The target is maize (Zea mays) Protein BUNDLE SHEATH DEFECTIVE 2, chloroplastic.

Target sequence: ATENDQSAKKHQKVKSILCQDCEGNGAIVCTKCEGNGVNSVDYFEGRFKAGSLCWLCRGKREILCGNCNGAGFLGGFLSTFDETAQ

Starting minibinder: SSYMVRIMMRLARRLVRAAEEGDLEKIHEVLQMLIYNMDQASPEEMREFKRILRRLGRYDSFIEIRERLSKQDEEAKDLAYFIGYVLMRLEAVQ

Computed backbone of the complex, before any changes:
């Protein structure tokens, strides 16, 4: 179980970190419909009606994770919080 | 300088770029991510985000993008409402 750790650790995995905000999924449940896919009320004076597709996710029930930009991993995309230490 | 503020600022820059490209799908994707992060942000993080946006002229850019989208097809008009929500949240901070 440890043969890979000694010979290949510099070549293969050093730069990928699992995104904790989405736990690798790249997507988060839409908070505006709470995963239901539809609006529970009217929004914007009726532009988007109750019972119609959620105004934010358009029925998809999920949105891309903004921390990893949908990748599910950090490092290869560049972790911006490490750069702010400078 | 907070982690959340840096994410929101990066998304704001991507929004402006997507609007310059006229890429409605990308505008939609970026707005979804931005709105989610704004909903997670503390009041202090939102105040800092608003302050930086105004200092860099990005707040005015959001207004201009909203106005431009509101004059296009129905899909673009929907995105103008998304930006309207962003602006409303920024104005509620104080």
């Amino acid at each position: 179980a440890t043969e890979n750790d000694q010979s290949a650790k510099k070549h293969q995995k050093v730069k990928s970190i699992l995104c904790q905000d989405c736990e690798g999924n790249g997507a988060i449940v839409c908070t505006k419909c709470e995963g239901n896919g539809v609006n529970s009320v009217d929004y914007f004076e009726g532009r988007f009606k109750a019972g119609s597709l959620c105004w934010l996710c358009r029925g998809k029930r999920e949105i891309l994770c903004g921390n990893c930009n949908g990748a599910g991993f950090l490092g290869g995309f560049l972790s911006t919080f490490d750069e702010t230490a400078q | 300088s907070s982690y959340m503020v840096r994410i929101m600022m990066r998304l704001a820059r991507r929004l402006v770029r997507a609007a310059e490209e006229g890429d409605l799908e990308k505008i939609h994707e970026v707005l979804q991510m931005l709105i989610y992060n704004m909903d997670q942000a503390s009041p202090e993080e939102m105040r800092e985000f608003k302050r930086i946006l105004r200092r860099l002229g990005r707040y005015d850019s959001f207004i201009e993008i909203r106005e431009r989208l509101s004059k296009q097809d129905e899909e673009a008009k929907d995105l103008a409402y998304f930006i309207g929500y962003v602006l409303m949240r920024l104005e509620a901070v104080q």

All structures and binding effects here are computed predictions that await experimental testing.

The first design makes the replacement R6H in helix 1, where the binder's Arg6 has no lasting contact with the target. There is reason to expect that R6H makes binding neither stronger nor weaker. Histidine finds no steady partner either, which probably explains the tie. The starting design remains the current lead.

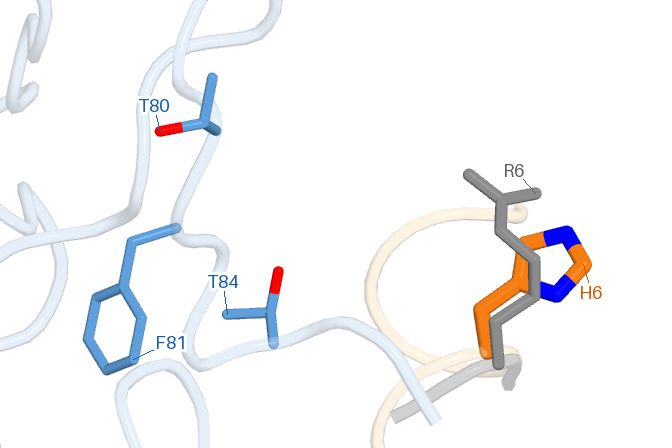
R6H near target Thr80, Phe81 and Thr84, with the old side chain gray, the new one orange and target residues blue. The close-ups each come from a single predicted structure, whose polar contacts are dashed; the text counts only contacts that most of the models share.

Y3V/R6W/D39E changes that position again, along with binder Tyr3, which hydrogen-bonds to target Asn67, and Asp39, which forms a salt bridge with target Lys32. The combination greatly weakens predicted binding. Glu39 keeps the bridge and bonds to target Thr31, and Trp6 meets target Ala85, but Val3 loses touch. That loss may contribute, though the three effects cannot be separated.

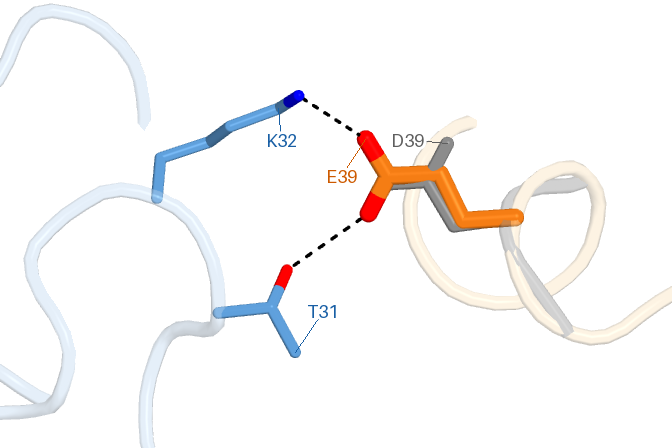
D39E beside target Thr31 and Lys32.

Next comes I7T/Q32F/E75Y. Binder Ile7 rests against target Asn67, Gln32 bonds to the target's Leu56 backbone and touches Ile63, and Glu75 grazes target Arg58. With these replacements, computed binding is far below the current lead's. No reliable bound arrangement emerges, so the cause is uncertain, although phenylalanine cannot supply glutamine's side-chain hydrogen bond.

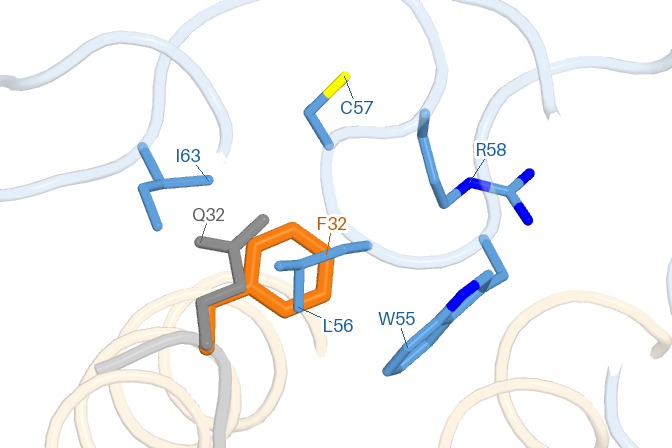
Q32F among target Trp55, Leu56, Arg58 and Ile63.

Y81V shrinks a helix 5 tyrosine that lies against target Phe44 and Arg47. Introduced into the current lead, it produces a predicted gain in binding and is kept. Valine retains both partners, while binder Phe82 now reaches target Phe44. The compact side chain may let its neighbors settle against this aromatic patch.

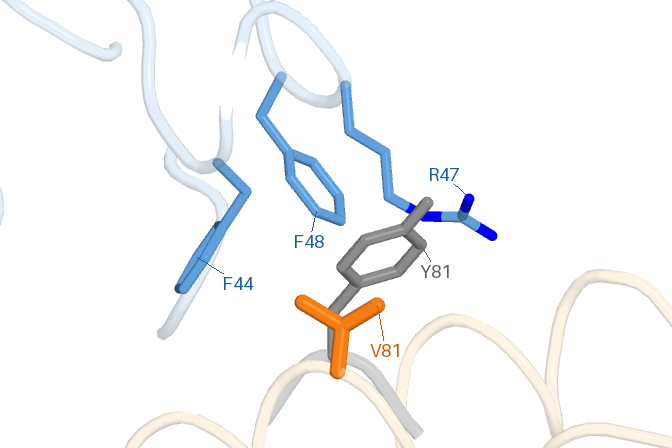
Y81V beside target Phe44, Arg47 and Phe48.

R14Q/H28Y/N37E replaces binder Arg14, which bonds to target Asn69; His28, which bonds to target Arg58 and the Leu56 backbone; and Asn37, which skims target Gly66. These replacements can be expected to strengthen binding, and all three carry forward. Tyr28 keeps the backbone bond and still leans on Arg58, but Gln14 hardly reaches Asn69, and Glu37 sits near the similarly charged target Asp21. The contacts do not explain the gain.

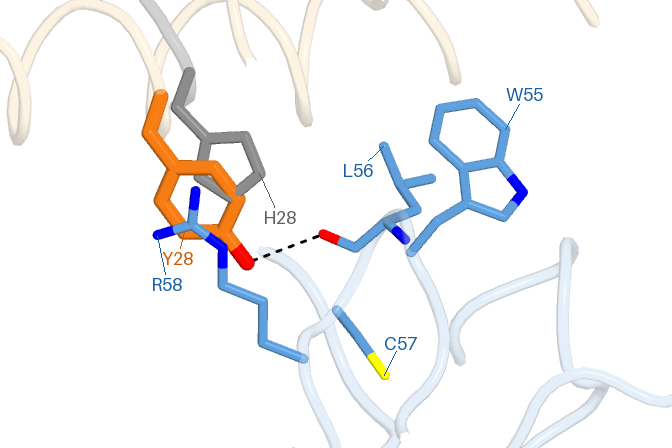
H28Y alongside target Trp55, Leu56, Cys57 and Arg58.

L56E/F82M alters the binder's own Leu56, which has no steady target partner, and Phe82, which nestles against target Phe48 and Trp55. The pair has essentially no effect on predicted binding and is set aside. Glu56 stays out of contact, and Met82 holds only Trp55. Binder Val81 picks up Phe48, perhaps compensating.

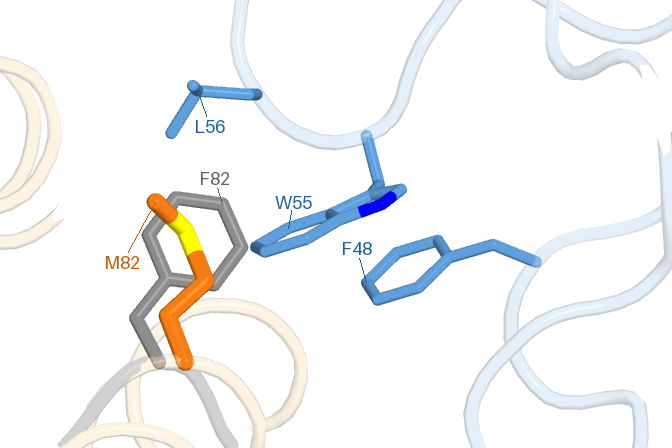
F82M near target Phe48, Trp55 and Leu56.

Y28E/V81W swaps out the tyrosine at target Leu56 and Arg58 and the valine at target Phe44 and Arg47. With both on the binder, modelled binding is about level with the current lead, which stays. Glu28 trades the backbone bond for a salt bridge to Arg58, while Trp81 adds target Phe48 as binder Phe82 loses it. These exchanges may cancel out.

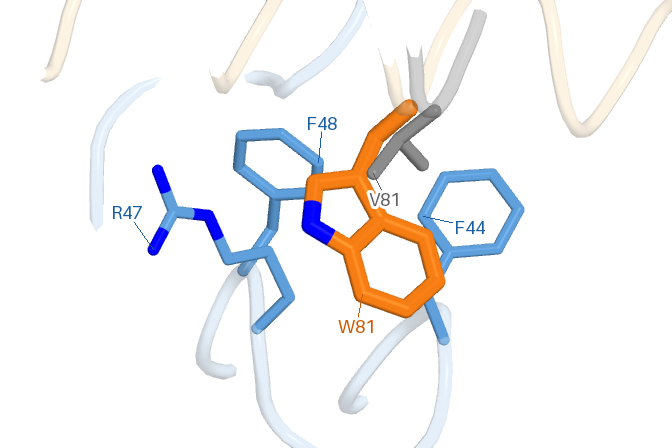
V81W beside target Phe44, Arg47 and Phe48.

Y28D/Q32E/M33H falls entirely in helix 2. Binder Tyr28 and Gln32 both bond to the target's Leu56 backbone, and Met33 lies along target Leu64, Cys65, Gly66 and Asn69. In the current lead, the trio produces a large loss in predicted binding. The complex is too uncertain to interpret, but adding charge and polarity to this closely fitted stretch is plausibly costly.

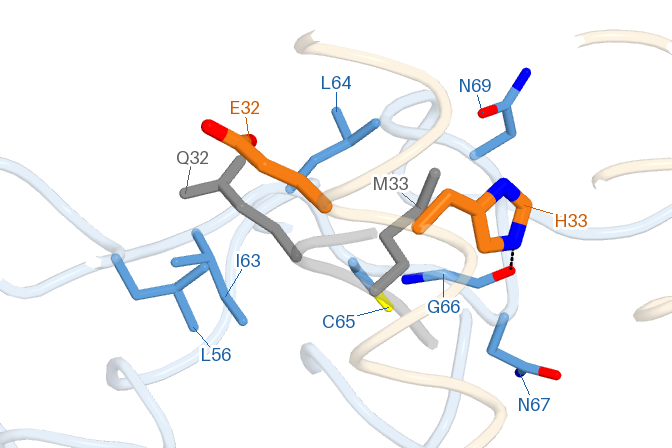
M33H and Q32E near target Leu56, Ile63, Leu64, Cys65 and Gly66.

E74Q/E75Y/Y85E turns to helix 5, where Glu74 pairs with target Arg47, Glu75 brushes target Arg58, and Tyr85 bonds to target Lys32 while covering Phe44 and Trp55. There is reason to expect much weaker binding from this design. It yields no dependable placement on the target. Losing both an aromatic ring and a charge pair could be responsible.

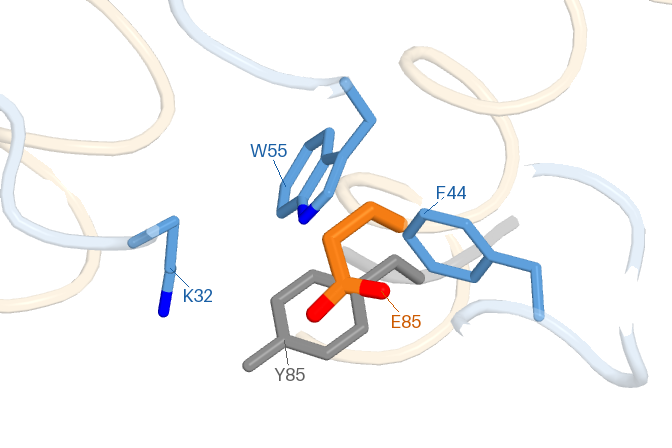
Y85E among target Lys32, Phe44 and Trp55.

Y36H/V81A trims binder Tyr36, which sits against target Ile28, Thr31 and Ile63, and Val81, at target Phe44 and Arg47. The pair weakens computed binding and is dropped. His36 keeps the isoleucines but loses Thr31, and Ala81 retains only Phe44. Thinner packing at either site may be the cause.

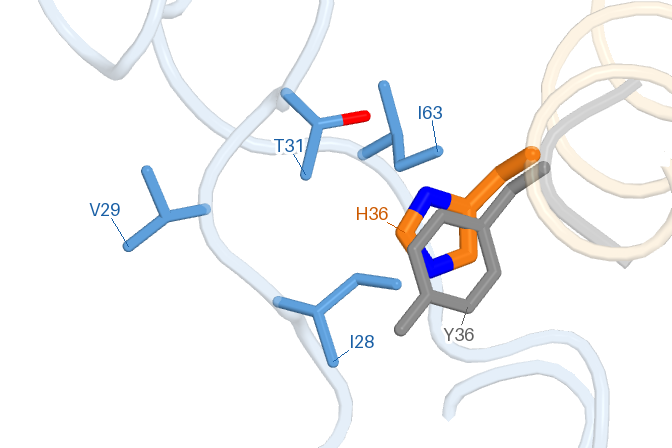
Y36H near target Ile28, Val29, Thr31 and Ile63.

Y3K/F82M replaces the tyrosine bonded to target Asn67 and the phenylalanine at target Phe48 and Trp55. Predicted binding is slightly up, making this the current lead. Lys3 forms a salt bridge with target Asp21, Met82 keeps Trp55, and binder Tyr28 and Gln32 gain bonds to the target backbone at Cys57 and Leu64, respectively. The new charge pair may help, though neither replacement is tested alone.

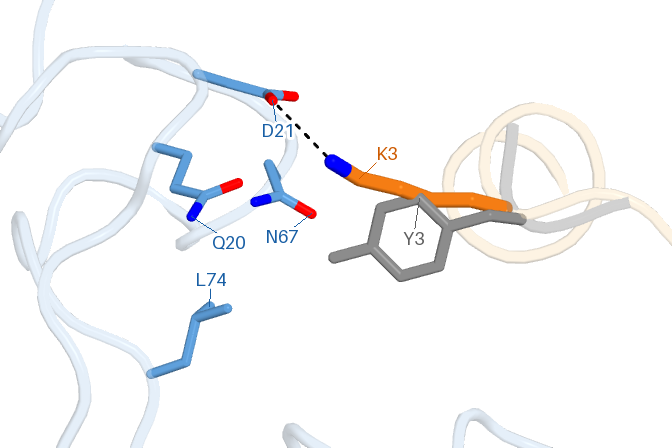
Y3K among target Gln20, Asp21, Asn67 and Leu74.

D39E, now by itself, lengthens the acidic side chain paired with target Lys32. Introduced into the current lead, it produces no net change in expected binding and is not kept. The salt bridge survives, suggesting that either length serves and that the earlier Y3V/R6W/D39E loss owed more to the other replacements.

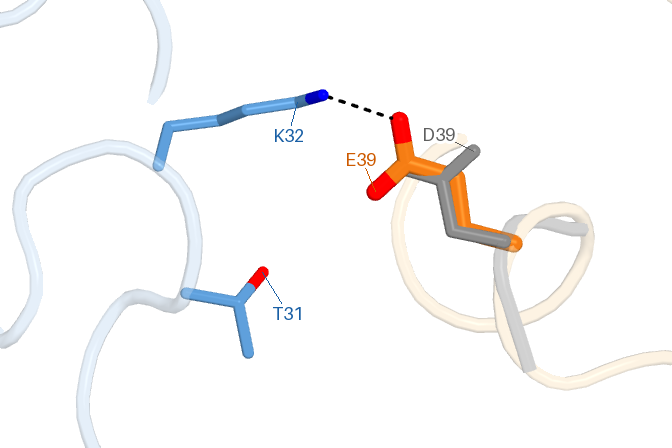
D39E with target Thr31 and Lys32.

Q32M removes the glutamine that bonds to the target backbone at Leu56 and Leu64. Binding is expected to be neither stronger nor weaker, so Gln32 stays. Methionine fits against target Leu56, Ile63 and Leu64, and this hydrophobic contact may repay the lost hydrogen bonds.

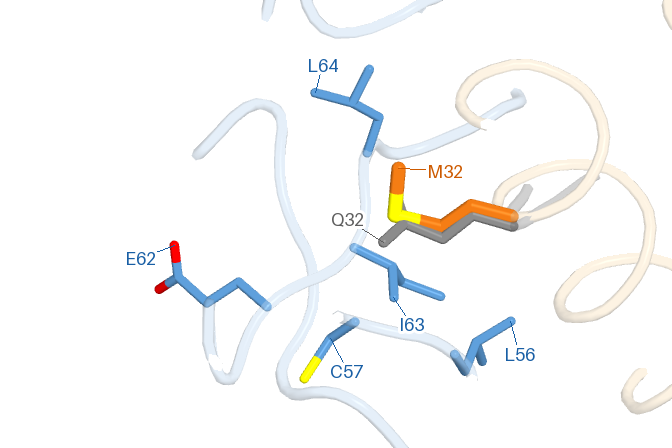
Q32M among target Leu56, Ile63 and Leu64.

E29K/V30S/Y36H changes binder Glu29, which touches target Leu64; Val30, which has no regular target contact; and Tyr36, at target Ile28, Thr31 and Ile63. The combination improves predicted binding and becomes the current lead. Lys29 still touches Leu64, Ser30 remains unengaged, and His36 keeps both isoleucines while hydrogen-bonding to Thr31. Binder Glu75 also gains a salt bridge with target Arg58. The added polar contacts may help, but Y36H also appeared in a losing design and cannot take the credit alone.

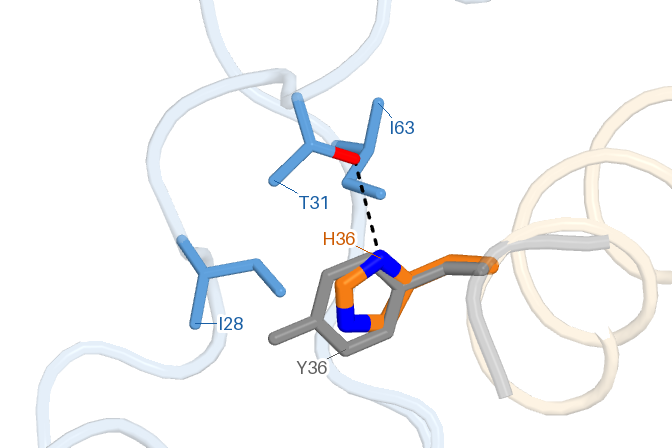
Y36H beside target Ile28, Thr31 and Ile63.

D78W replaces a helix 5 aspartate that pairs with target Arg47 and touches Phe48. With tryptophan there, modelled binding is down against the current lead. The ring reaches target Phe48, Trp55 and Arg58 and bonds to the Trp55 backbone, but Arg47 loses its salt bridges to both this position and binder Glu74. Those charge pairs seem to be worth more than the added packing.

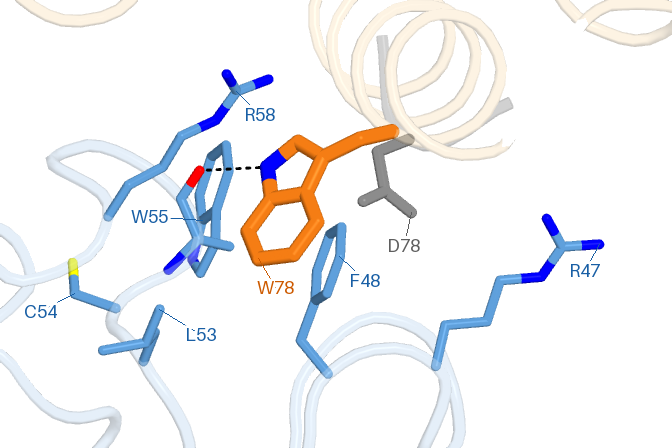
D78W among target Arg47, Phe48, Trp55 and Arg58.

Q14R/Y28H/V81Y restores three starting residues. In the current lead, Gln14 bonds to target Asn69, Tyr28 lies against target Leu56 and Arg58, and Val81 meets target Phe44, Arg47 and Phe48. The reversal produces a predicted loss in binding. The restored residues keep much the same partners, but binder Lys29 and Gln32 lose contacts with target Leu64, as does Met33 with target Cys65. Helix 2 may sit less snugly.

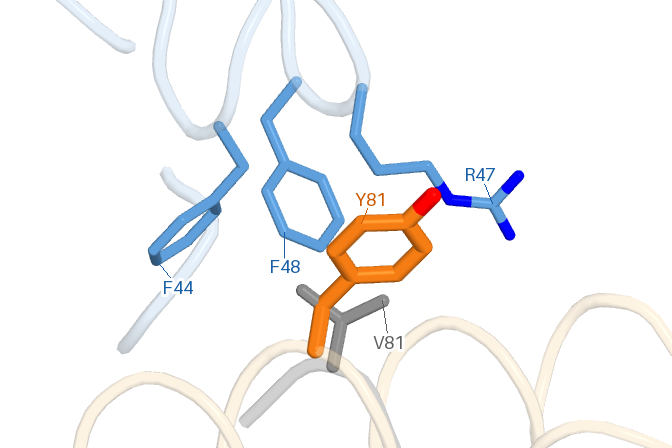
V81Y beside target Phe44, Arg47 and Phe48.

The best design overall carries Y3K/R14Q/H28Y/E29K/V30S/Y36H/N37E/Y81V/F82M. It is predicted to bind far better than the start, with a confidently modelled interface.

Final sequence: SSKMVRIMMRLARQLVRAAEEGDLEKIYKSLQMLIHEMDQASPEEMREFKRILRRLGRYDSFIEIRERLSKQDEEAKDLAVMIGYVLMRLEAVQ

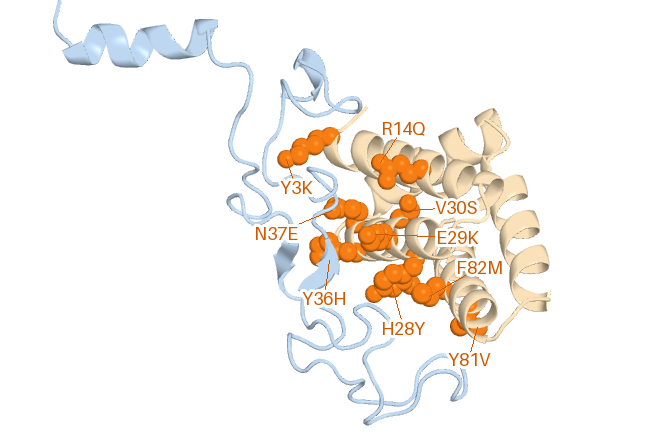
The final complex, with the target pale blue, the binder pale orange and side chains that differ from the start shown as orange spheres.

The predictions favor an interface carried by helices 2 and 5. On helix 2, they favor Tyr28 and Gln32 bonding to the target backbone, Met33 and Ile35 supplying hydrophobic contact, and a ring at position 36 against target Ile28 and Ile63. Methionine also serves at position 32. On helix 1, Lys3 adds a positive charge opposite target Asp21.

On helix 5, they favor valine over tyrosine at 81, methionine or phenylalanine at 82, and tyrosine at 85, together covering target Phe44, Phe48 and Trp55. Around that patch, acidic binder residues at 39, 74, 75 and 78 meet target Lys32, Arg47 and Arg58.

The predictions argue against trading binder Asp78 for bulk. They also caution against phenylalanine or glutamate at binder position 32, histidine at 33 and glutamate at 85, although those warnings rest only on combined replacements.